The target is a BlaI/MecI/CopY family transcriptional regulator from Eubacteriales.

Target sequence: MEDTRLGVVESRFADIIWQHEPLTSGELVKLCGEELEWKKSTTYTVLKKLCDKGIFQNQNGMVTSRISKQELHAAQSRKFVEDTFEGSLPAFIAAFATQKALSQGEIAEIRRMIDGFDEKRKR

Starting nanobody, numbered sequentially along the chain: QVQLVESGGGLVQAGGSLRLSCAASRRTSSIFVMAWFRQAPGKEREFVAKILLKFGVTTYGDSVKGRFTISRDNAEYLVYLQMDSLKPEDTAVYYCAAGPTGPGAYDPEEYDYWGQGTQVTVSS

Folding the sequences together gives this model.
């Protein structure tokens, strides 16, 4: 079972790990107390949850990621488009644009990204 | 112990296609990413593609982007490499590899398990 969903609070927690890994679970508890105002028990409960999802691992008290932030975002994006738009990226973009018009800056940036992916557009 | 078995190599003309397969002999938590590397005579082993088995996220080496596709069978630790638009430069021994994490997995040293390799030869 793929489990790519993170809540807002879980995402902040995950960022702490990605920014500081490798770190001990004790260091993680300290950081989460400072940045999230979490109790030790909350930190361990959420860490176990995200380890069970396969996002992080805790090996003898050393916490590291099994998937990068970018890799997780790619998985989340693919799953959303597959599940809701039958794998159609154009359909997703059209639906997004219905709620919020794309700015000229966004359009230009997307064009640059598409051009960078498309080797078939050789000069 | 885990064994990786490659198949599907062979001789093909430039512009042609081949599909490689790699099967892991058993499931283990230490197999989180599977990848293909290749080694041409006299060259170092080169990263080709990887896939994170749980999440399906794929990554490709620059020399094969747009031509090669890595995929998995969800129910089995079985990975495929579809190689299209093959060039003589793609001639190499292709190795399947498996390891425990996605980050940093471009380096052969990050992989715990390796197959024996399968020869791919692309004639001009």
């Amino acid at each position: 079972m793929e489990d790519t969903r993170l809540g807002v609070v879980e995402s902040r927690f995950a960022d702490i790990i990605w920014q500081h890994e490798p770190l001990t679970s004790g260091e993680l508890v300290k950081l989460c107390g400072e940045e999230l105002e979490w109790k030790k028990s909350t930190t361990y409960t959420v860490l176990k949850k995200l380890c069970d999802k396969g996002i992080f691992q805790n090996q003898n008290g050393m916490v590291t990621s099994r998937i990068s932030k970018q890799e997780l975002h790619a998985a989340q994006s693919r799953k959303f488009v597959e599940d809701t738009f039958e794998g159609s990226l154009p359909a997703f973009i059209a639906a997004f644009a219905t709620q919020k018009a794309l700015s000229q800056g966004e359009i230009a940036e997307i064009r640059r990204m598409i051009d960078g992916f498309d080797e078939k557009r050789k000069r | 112990q885990v064994q990786l078995v490659e198949s599907g190599g062979g001789l093909v003309q430039a512009g042609g296609s081949l599909r490689l397969s790699c099967a892991a002999s058993r499931r283990t938590s230490s197999i989180f990413v599977m990848a293909w590397f290749r080694q041409a005579p006299g060259k170092e082993r080169e990263f080709v593609a990887k896939i994170l088995l749980k999440f399906g996220v794929t990554t490709y080496g620059d020399s094969v982007k747009g031509r090669f596709t890595i995929s998995r069978d969800n129910a089995e630790y079985l990975v495929y490499l579809q190689m299209d638009s093959l060039k003589p430069e793609d001639t190499a021994v292709y190795y399947c590899a498996a390891g425990p994490t996605g980050p940093g997995a471009y380096d052969p040293e990050e992989y715990d398990y390796w197959g024996q390799g399968t020869q791919v030869t692309v004639s001009s």

All structures and binding outcomes here are computed predictions, and none comes from an assay.

## Step 1: S29D and L52I

Ser29 in CDR1 hydrogen-bonds through its backbone to the target's Arg66, while Leu52 in CDR2 rests against the target's Ile67 and Glu71. Assuming the binder acquires both edits, the complex is predicted to be more stable, so this variant becomes the reference, the best design so far. Both new residues keep the old contacts. A negative charge near Arg66 or a better fit from isoleucine could explain the gain.

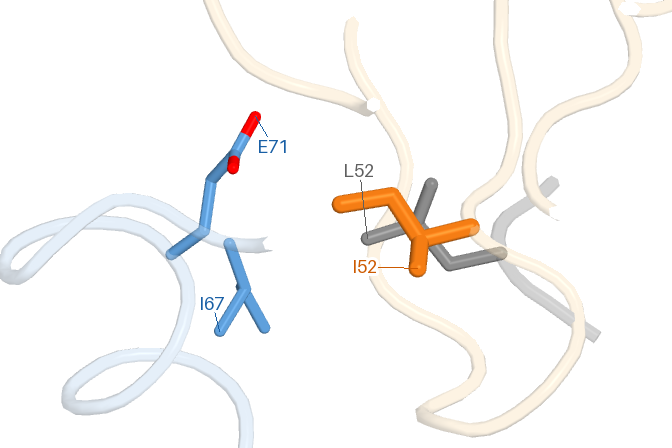
L52I beside the target's Ile67 and Glu71, with the old side chain gray, the new one orange and target residues blue. The close-ups each come from a single predicted structure, whose polar contacts are dashed; the discussion ignores those that don't recur across predictions.

## Step 2: F32Y and G56K

Phe32 in CDR1 leans on the target's Arg66, and the backbone of Gly56 in CDR2 bonds to the target's Arg78. Provided both edits are present, the binder's hold is expected to tighten, and they carry forward. Tyr32 keeps the packing and adds a hydrogen bond to the target's Gly54 backbone, although binder Phe55 loses touch with that glycine. Lys56 has no lasting partner here, so the new hydroxyl is the likelier contributor, though it is not tested alone.

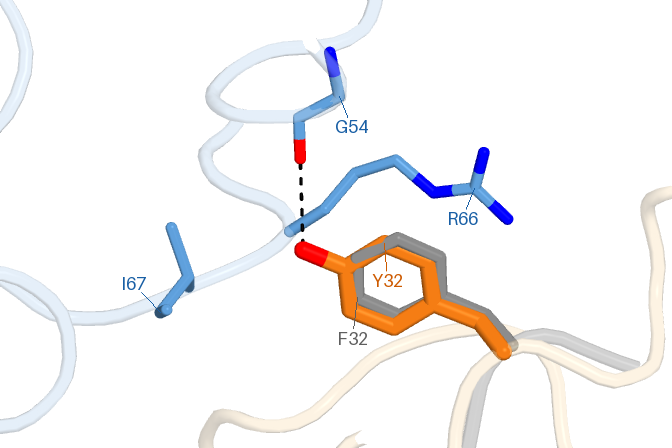
F32Y with the target's Gly54, Arg66 and Ile67.

## Step 3: D29G and Y32H

In the current reference, Asp29 has both a backbone bond and a salt bridge to the target's Arg66, which Tyr32 also touches. The variant behaves as a severely compromised binder in the prediction and is dropped. Gly29 only grazes Arg66, and His32 bonds to the Arg66 backbone instead of the target's Gly54. Binder Thr101 and Gly102 also lose their Arg66 contacts. New CDR2 contacts apparently cannot make up for this weaker grip.

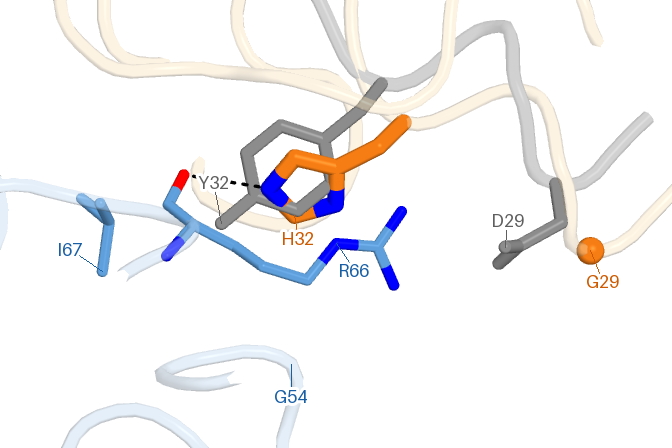
Y32H and D29G with the target's Gly54, Arg66 and Ile67.

## Step 4: Y32K and P103R

Tyr32 links the target's Gly54 and Arg66, while Pro103 in CDR3 lies along target residues Arg66, Ile67 and Ser68. The predicted effect of this pair is a large impairment, so the reference stays. No reliable binding geometry emerges. Two added positive charges near Arg66 may be repelled, and lysine also gives up the aromatic face.

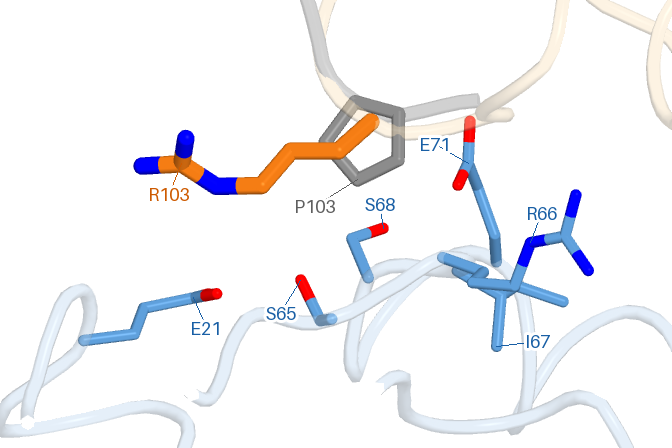
P103R overlaid on the reference pose, near the target's Glu21, Ser65 to Ser68 and Glu71.

## Step 5: Y32W and P100T

Tyr32 packs against the target's Arg66, to which Pro100 in CDR3 makes a backbone hydrogen bond. Once these edits are made, the predicted interaction is roughly preserved, and the reference is unchanged. Trp32 touches the target's Gly54 and Arg66 and bonds to the latter's backbone, while Thr100 keeps proline's bond. Binder Phe55 and Thr101 gain contacts, but Asp29 loses Arg66 and Ile52 loses the target's Glu71. The gains and losses seem to cancel.

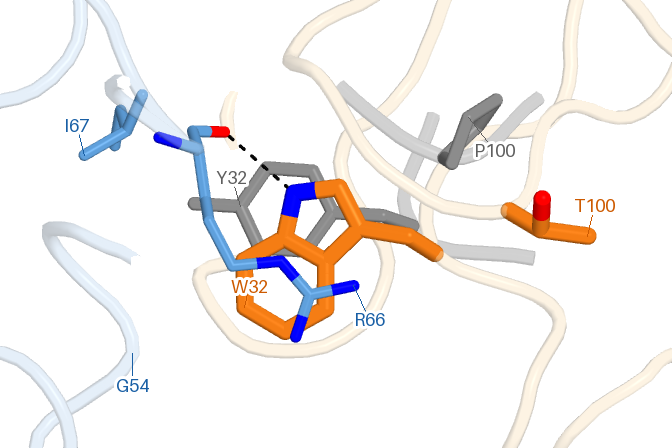
Y32W and P100T with the target's Gly54, Arg66 and Ile67.

## Step 6: D29E and I52F

Asp29 pairs with the target's Arg66, and Ile52 fits against the target's Ile67 and Glu71. With both edits, the complex is predicted to be far less stable, and neither is kept. The variant cannot be placed with confidence. Since glutamate retains the charge, I suspect the phenyl ring crowds a spot that suits leucine and isoleucine.

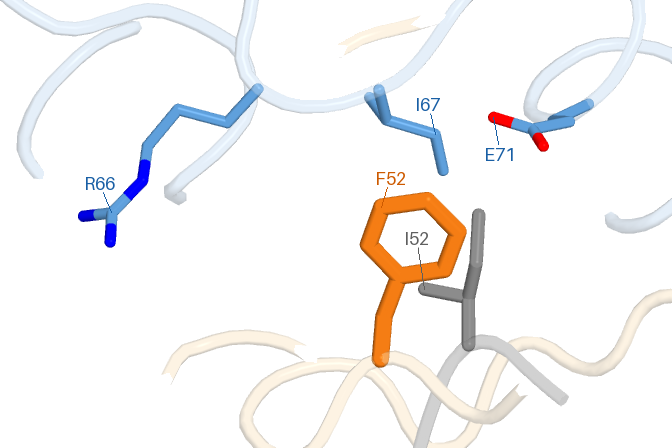
I52F with the target's Arg66, Ile67 and Glu71.

## Step 7: K54H and T101Y

Lys54 in CDR2 forms a salt bridge with the target's Asp3 and bonds to the target's Lys53 backbone. Thr101 in CDR3 touches the target's Arg66. With these edits present, the hold is expected to loosen sharply, so they are discarded. The binding mode is uncertain. Histidine is shorter and mostly neutral, making it a poor stand-in for lysine, and tyrosine may be too bulky at 101.

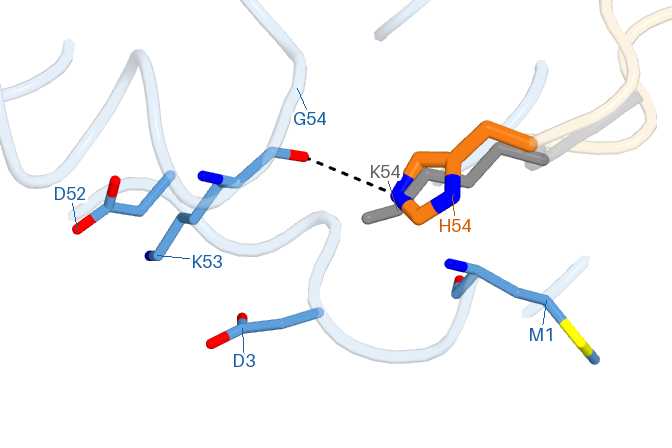
K54H with the target's Met1, Asp3, Asp52, Lys53 and Gly54.

## Step 8: V57R and P103W

Val57 in CDR2 sits against Glu71 and Ala75 on a target helix, and Pro103 follows the target's Arg66 to Ser68 loop. This variant is modelled as a much poorer binder and goes no further. It finds no convincing placement. Arginine could in principle pair with Glu71, but both edits put large side chains where compact ones fit, so crowding is plausible.

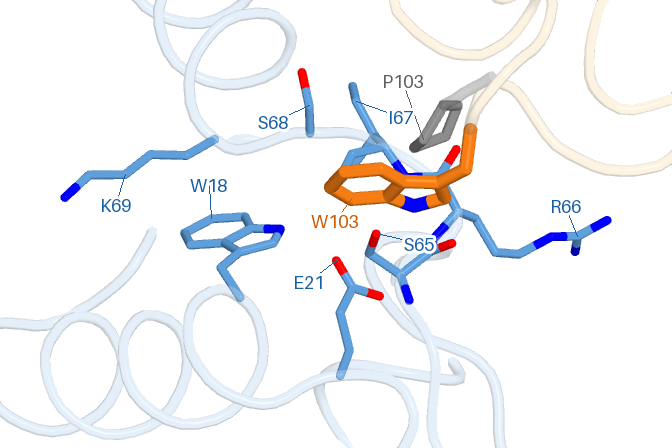
P103W overlaid on the reference pose, near the target's Trp18, Glu21 and Ser65 to Lys69.

## Step 9: D29A and K54R

Asp29 and Lys54 each make a salt bridge, to the target's Arg66 and Asp3 respectively. The computed verdict on this pair is impairment, and the reference stands. Ala29 hardly reaches Arg66. Arg54 remains positive but trades Asp3 for backbone bonds to the target's Asp52 and Lys53, plus packing against the target's Lys53 and Gly54. Losing both salt bridges probably outweighs the new contacts.

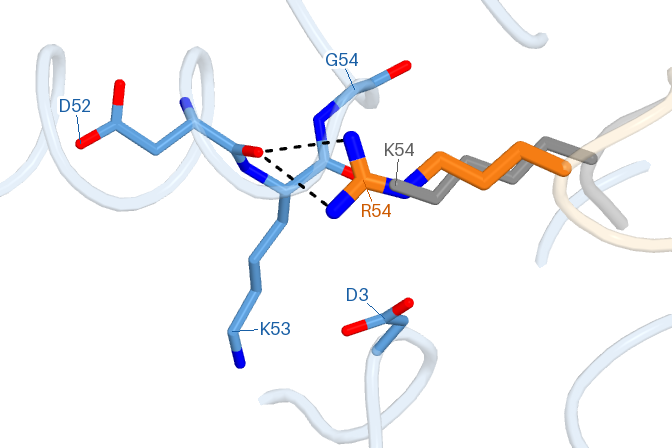
K54R with the target's Asp3, Asp52, Lys53 and Gly54.

## Step 10: F55Y and P100F

Phe55 in CDR2 nestles among the target's Asp3, Thr4, Ile67 and Ala75, while the Pro100 backbone bonds to the target's Arg66. Once both edits are made, the predicted interaction is badly undermined, and they are set aside. There is no trustworthy structure to inspect. The hydroxyl may be awkward in a partly nonpolar site, or phenylalanine may disturb CDR3 in a way threonine does not.

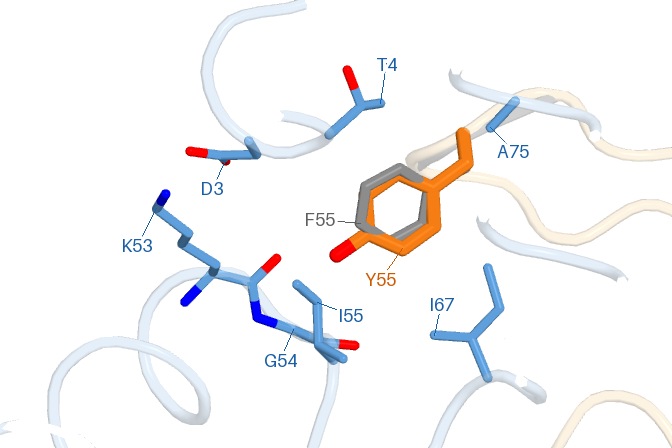
F55Y overlaid on the reference pose, near the target's Asp3, Thr4, Lys53 to Ile55, Ile67 and Ala75.

## Step 11: V57I and T101N

Val57 contacts the target's Glu71 and Ala75, and Thr101 lies against the target's Arg66. Assuming the binder takes both edits, the modelled complex is much less stable, so the reference remains. The variant has no dependable docked position. The known contacts do not explain such a large loss from such modest changes.

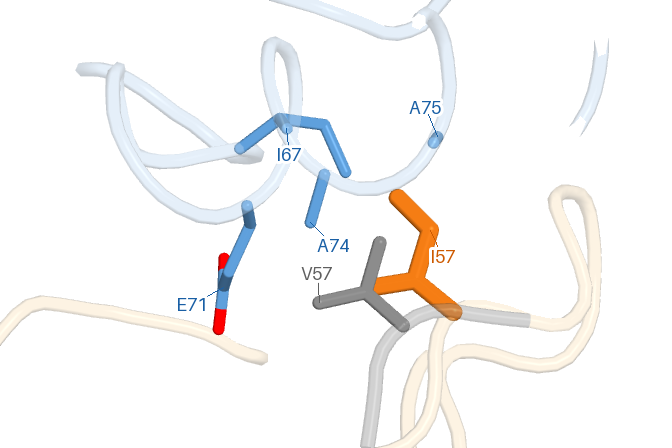
V57I with the target's Ile67, Glu71, Ala74 and Ala75.

## Step 12: K54N and F55Y

Lys54 pairs with the target's Asp3, which Phe55 also touches, along with the target's Thr4, Ile67 and Ala75. Provided both edits are present, the predicted hold loosens, and neither carries forward. Asn54 merely brushes the target's Met1 and Glu2. Tyr55 packs against target residues Thr4, Ile67, Leu72 and Ala75 and hydrogen-bonds to Lys53 and Arg78. Both residues have left Asp3, a likely cost. Tyrosine can evidently be accommodated, which casts more suspicion on P100F in step 10.

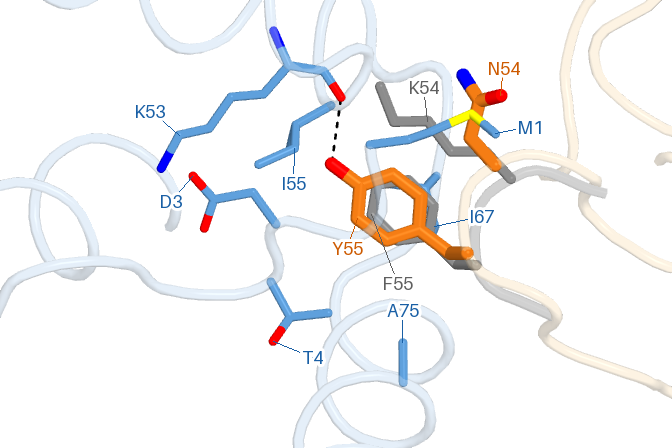
F55Y and K54N with the target's Met1, Asp3, Thr4, Lys53, Ile55, Ile67 and Ala75.

## Step 13: T58D and G102M

Thr58 in CDR2 has no persistent target contact, whereas Gly102 in CDR3 bonds backbone to backbone with the target's Arg66. The variant is predicted to be a heavily compromised binder and is rejected. Its position on the target is unresolved. Glycine may allow a close approach that methionine blocks, although the new charge at 58 could also matter.

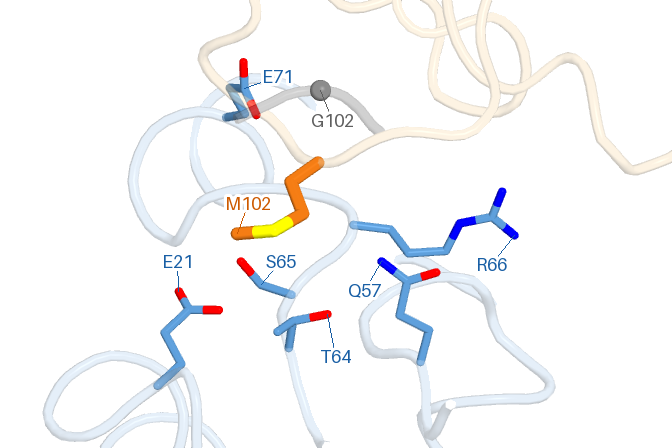
G102M overlaid on the reference pose, near the target's Glu21, Gln57, Thr64 to Arg66 and Glu71.

## Step 14: Y32Q and T101W

Tyr32 and Thr101 both press on the target's Arg66, and Tyr32 also bonds to the target's Gly54. The prediction for these edits is severe impairment, leaving the reference in place. No credible arrangement appears. Removing one ring and adding a larger one elsewhere may spoil the fit around the arginine.

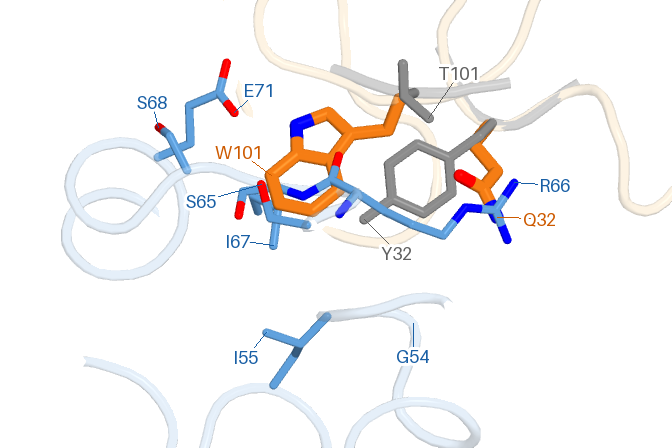
T101W and Y32Q overlaid on the reference pose, near the target's Gly54, Ile55, Ser65 to Ser68 and Glu71.

## Step 15: P103T and E110Y

Pro103 packs along the target's Arg66 to Ser68 without hydrogen-bonding, and Glu110 in CDR3 has no regular target partner. Once both edits are made, the predicted interaction is strengthened, and this becomes the reference. Thr103 hydrogen-bonds to the target backbone from Ser65 through Ser68 and to the Ser65 side chain. Binder Thr101 moves from the target's Arg66 to a bond with its Gln57. Unlike proline, threonine offers a hydroxyl and a backbone NH, which probably explains the gain. Tyr110 stays off the target, though an indirect effect is possible.

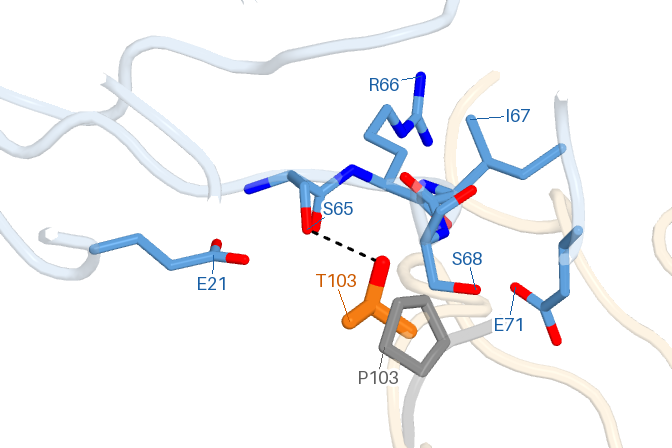
P103T with the target's Glu21, Ser65 to Ser68 and Glu71.

## Step 16: Y32D and K56P

Tyr32 contacts the target's Gly54 and Arg66, and in this reference the Lys56 backbone bonds to the target's Arg78. With both edits, the complex is expected to be far less stable, so they are dropped. The pose is too uncertain to interpret. Aspartate might attract Arg66 but cannot replace the ring's packing, and proline may bend CDR2 out of shape.

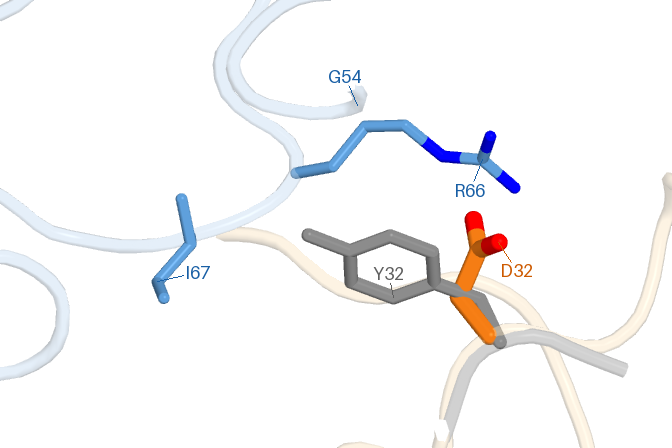
Y32D overlaid on the reference pose, near the target's Gly54, Arg66 and Ile67.

## Step 17: I52Q and P100M

Ile52 rests on the target's Ile67 and Glu71, and Pro100 holds the target's Arg66 through its backbone. With this pair present, the modelled hold loosens greatly, and the reference is retained. No well-defined complex forms. Glutamine puts a polar amide against Ile67, while methionine may add unwelcome bulk and flexibility to CDR3.

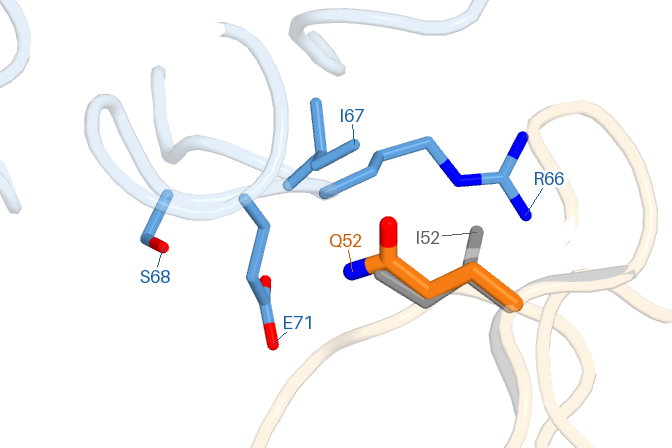
I52Q overlaid on the reference pose, near the target's Arg66 to Ser68 and Glu71.

## The resulting design and what the target wants

The best design comes from step 15 and carries S29D, F32Y, L52I, G56K, P103T and E110Y. It is predicted to bind far better than the starting nanobody, with a confidently modelled interface.

Final sequence: QVQLVESGGGLVQAGGSLRLSCAASRRTDSIYVMAWFRQAPGKEREFVAKIILKFKVTTYGDSVKGRFTISRDNAEYLVYLQMDSLKPEDTAVYYCAAGPTGTGAYDPEYYDYWGQGTQVTVSS

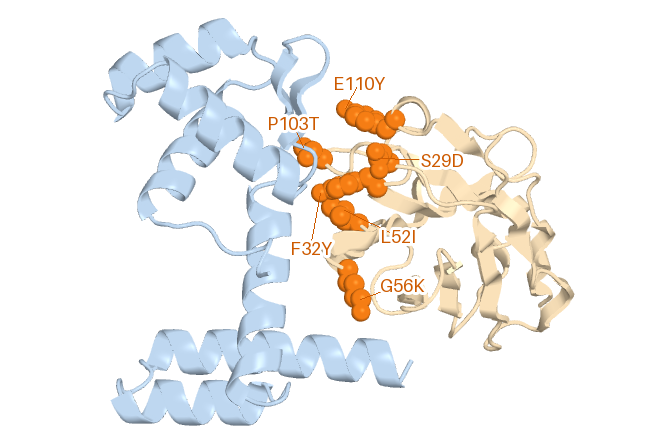
The final complex, with the target pale blue, the binder pale orange and side chains that differ from the start as orange spheres.

Because the edits come in pairs, preferences at single positions are inferences. The predictions favor surrounding the target's Arg66 and hydrogen-bonding to the backbone around it. On the binder, that means aspartate at 29, a large aromatic such as tyrosine or tryptophan at 32, and compact CDR3 residues: proline or threonine at 100, Thr101, Gly102 and Thr103.

In CDR2, they favor keeping Lys50 and Lys54 for salt bridges to the target's Glu71 and Asp3. Ile52, Phe55 and Val57 supply nonpolar packing around the target's Ile67 and the neighboring helix, while position 56 contributes through its backbone.

The changes to avoid, on these predictions, are bulky side chains at binder positions 100 to 103, nonaromatic residues at 32, and replacements for Lys54 that abandon the target's Asp3. Even conservative swaps at 52, 55 and 57 deserve caution.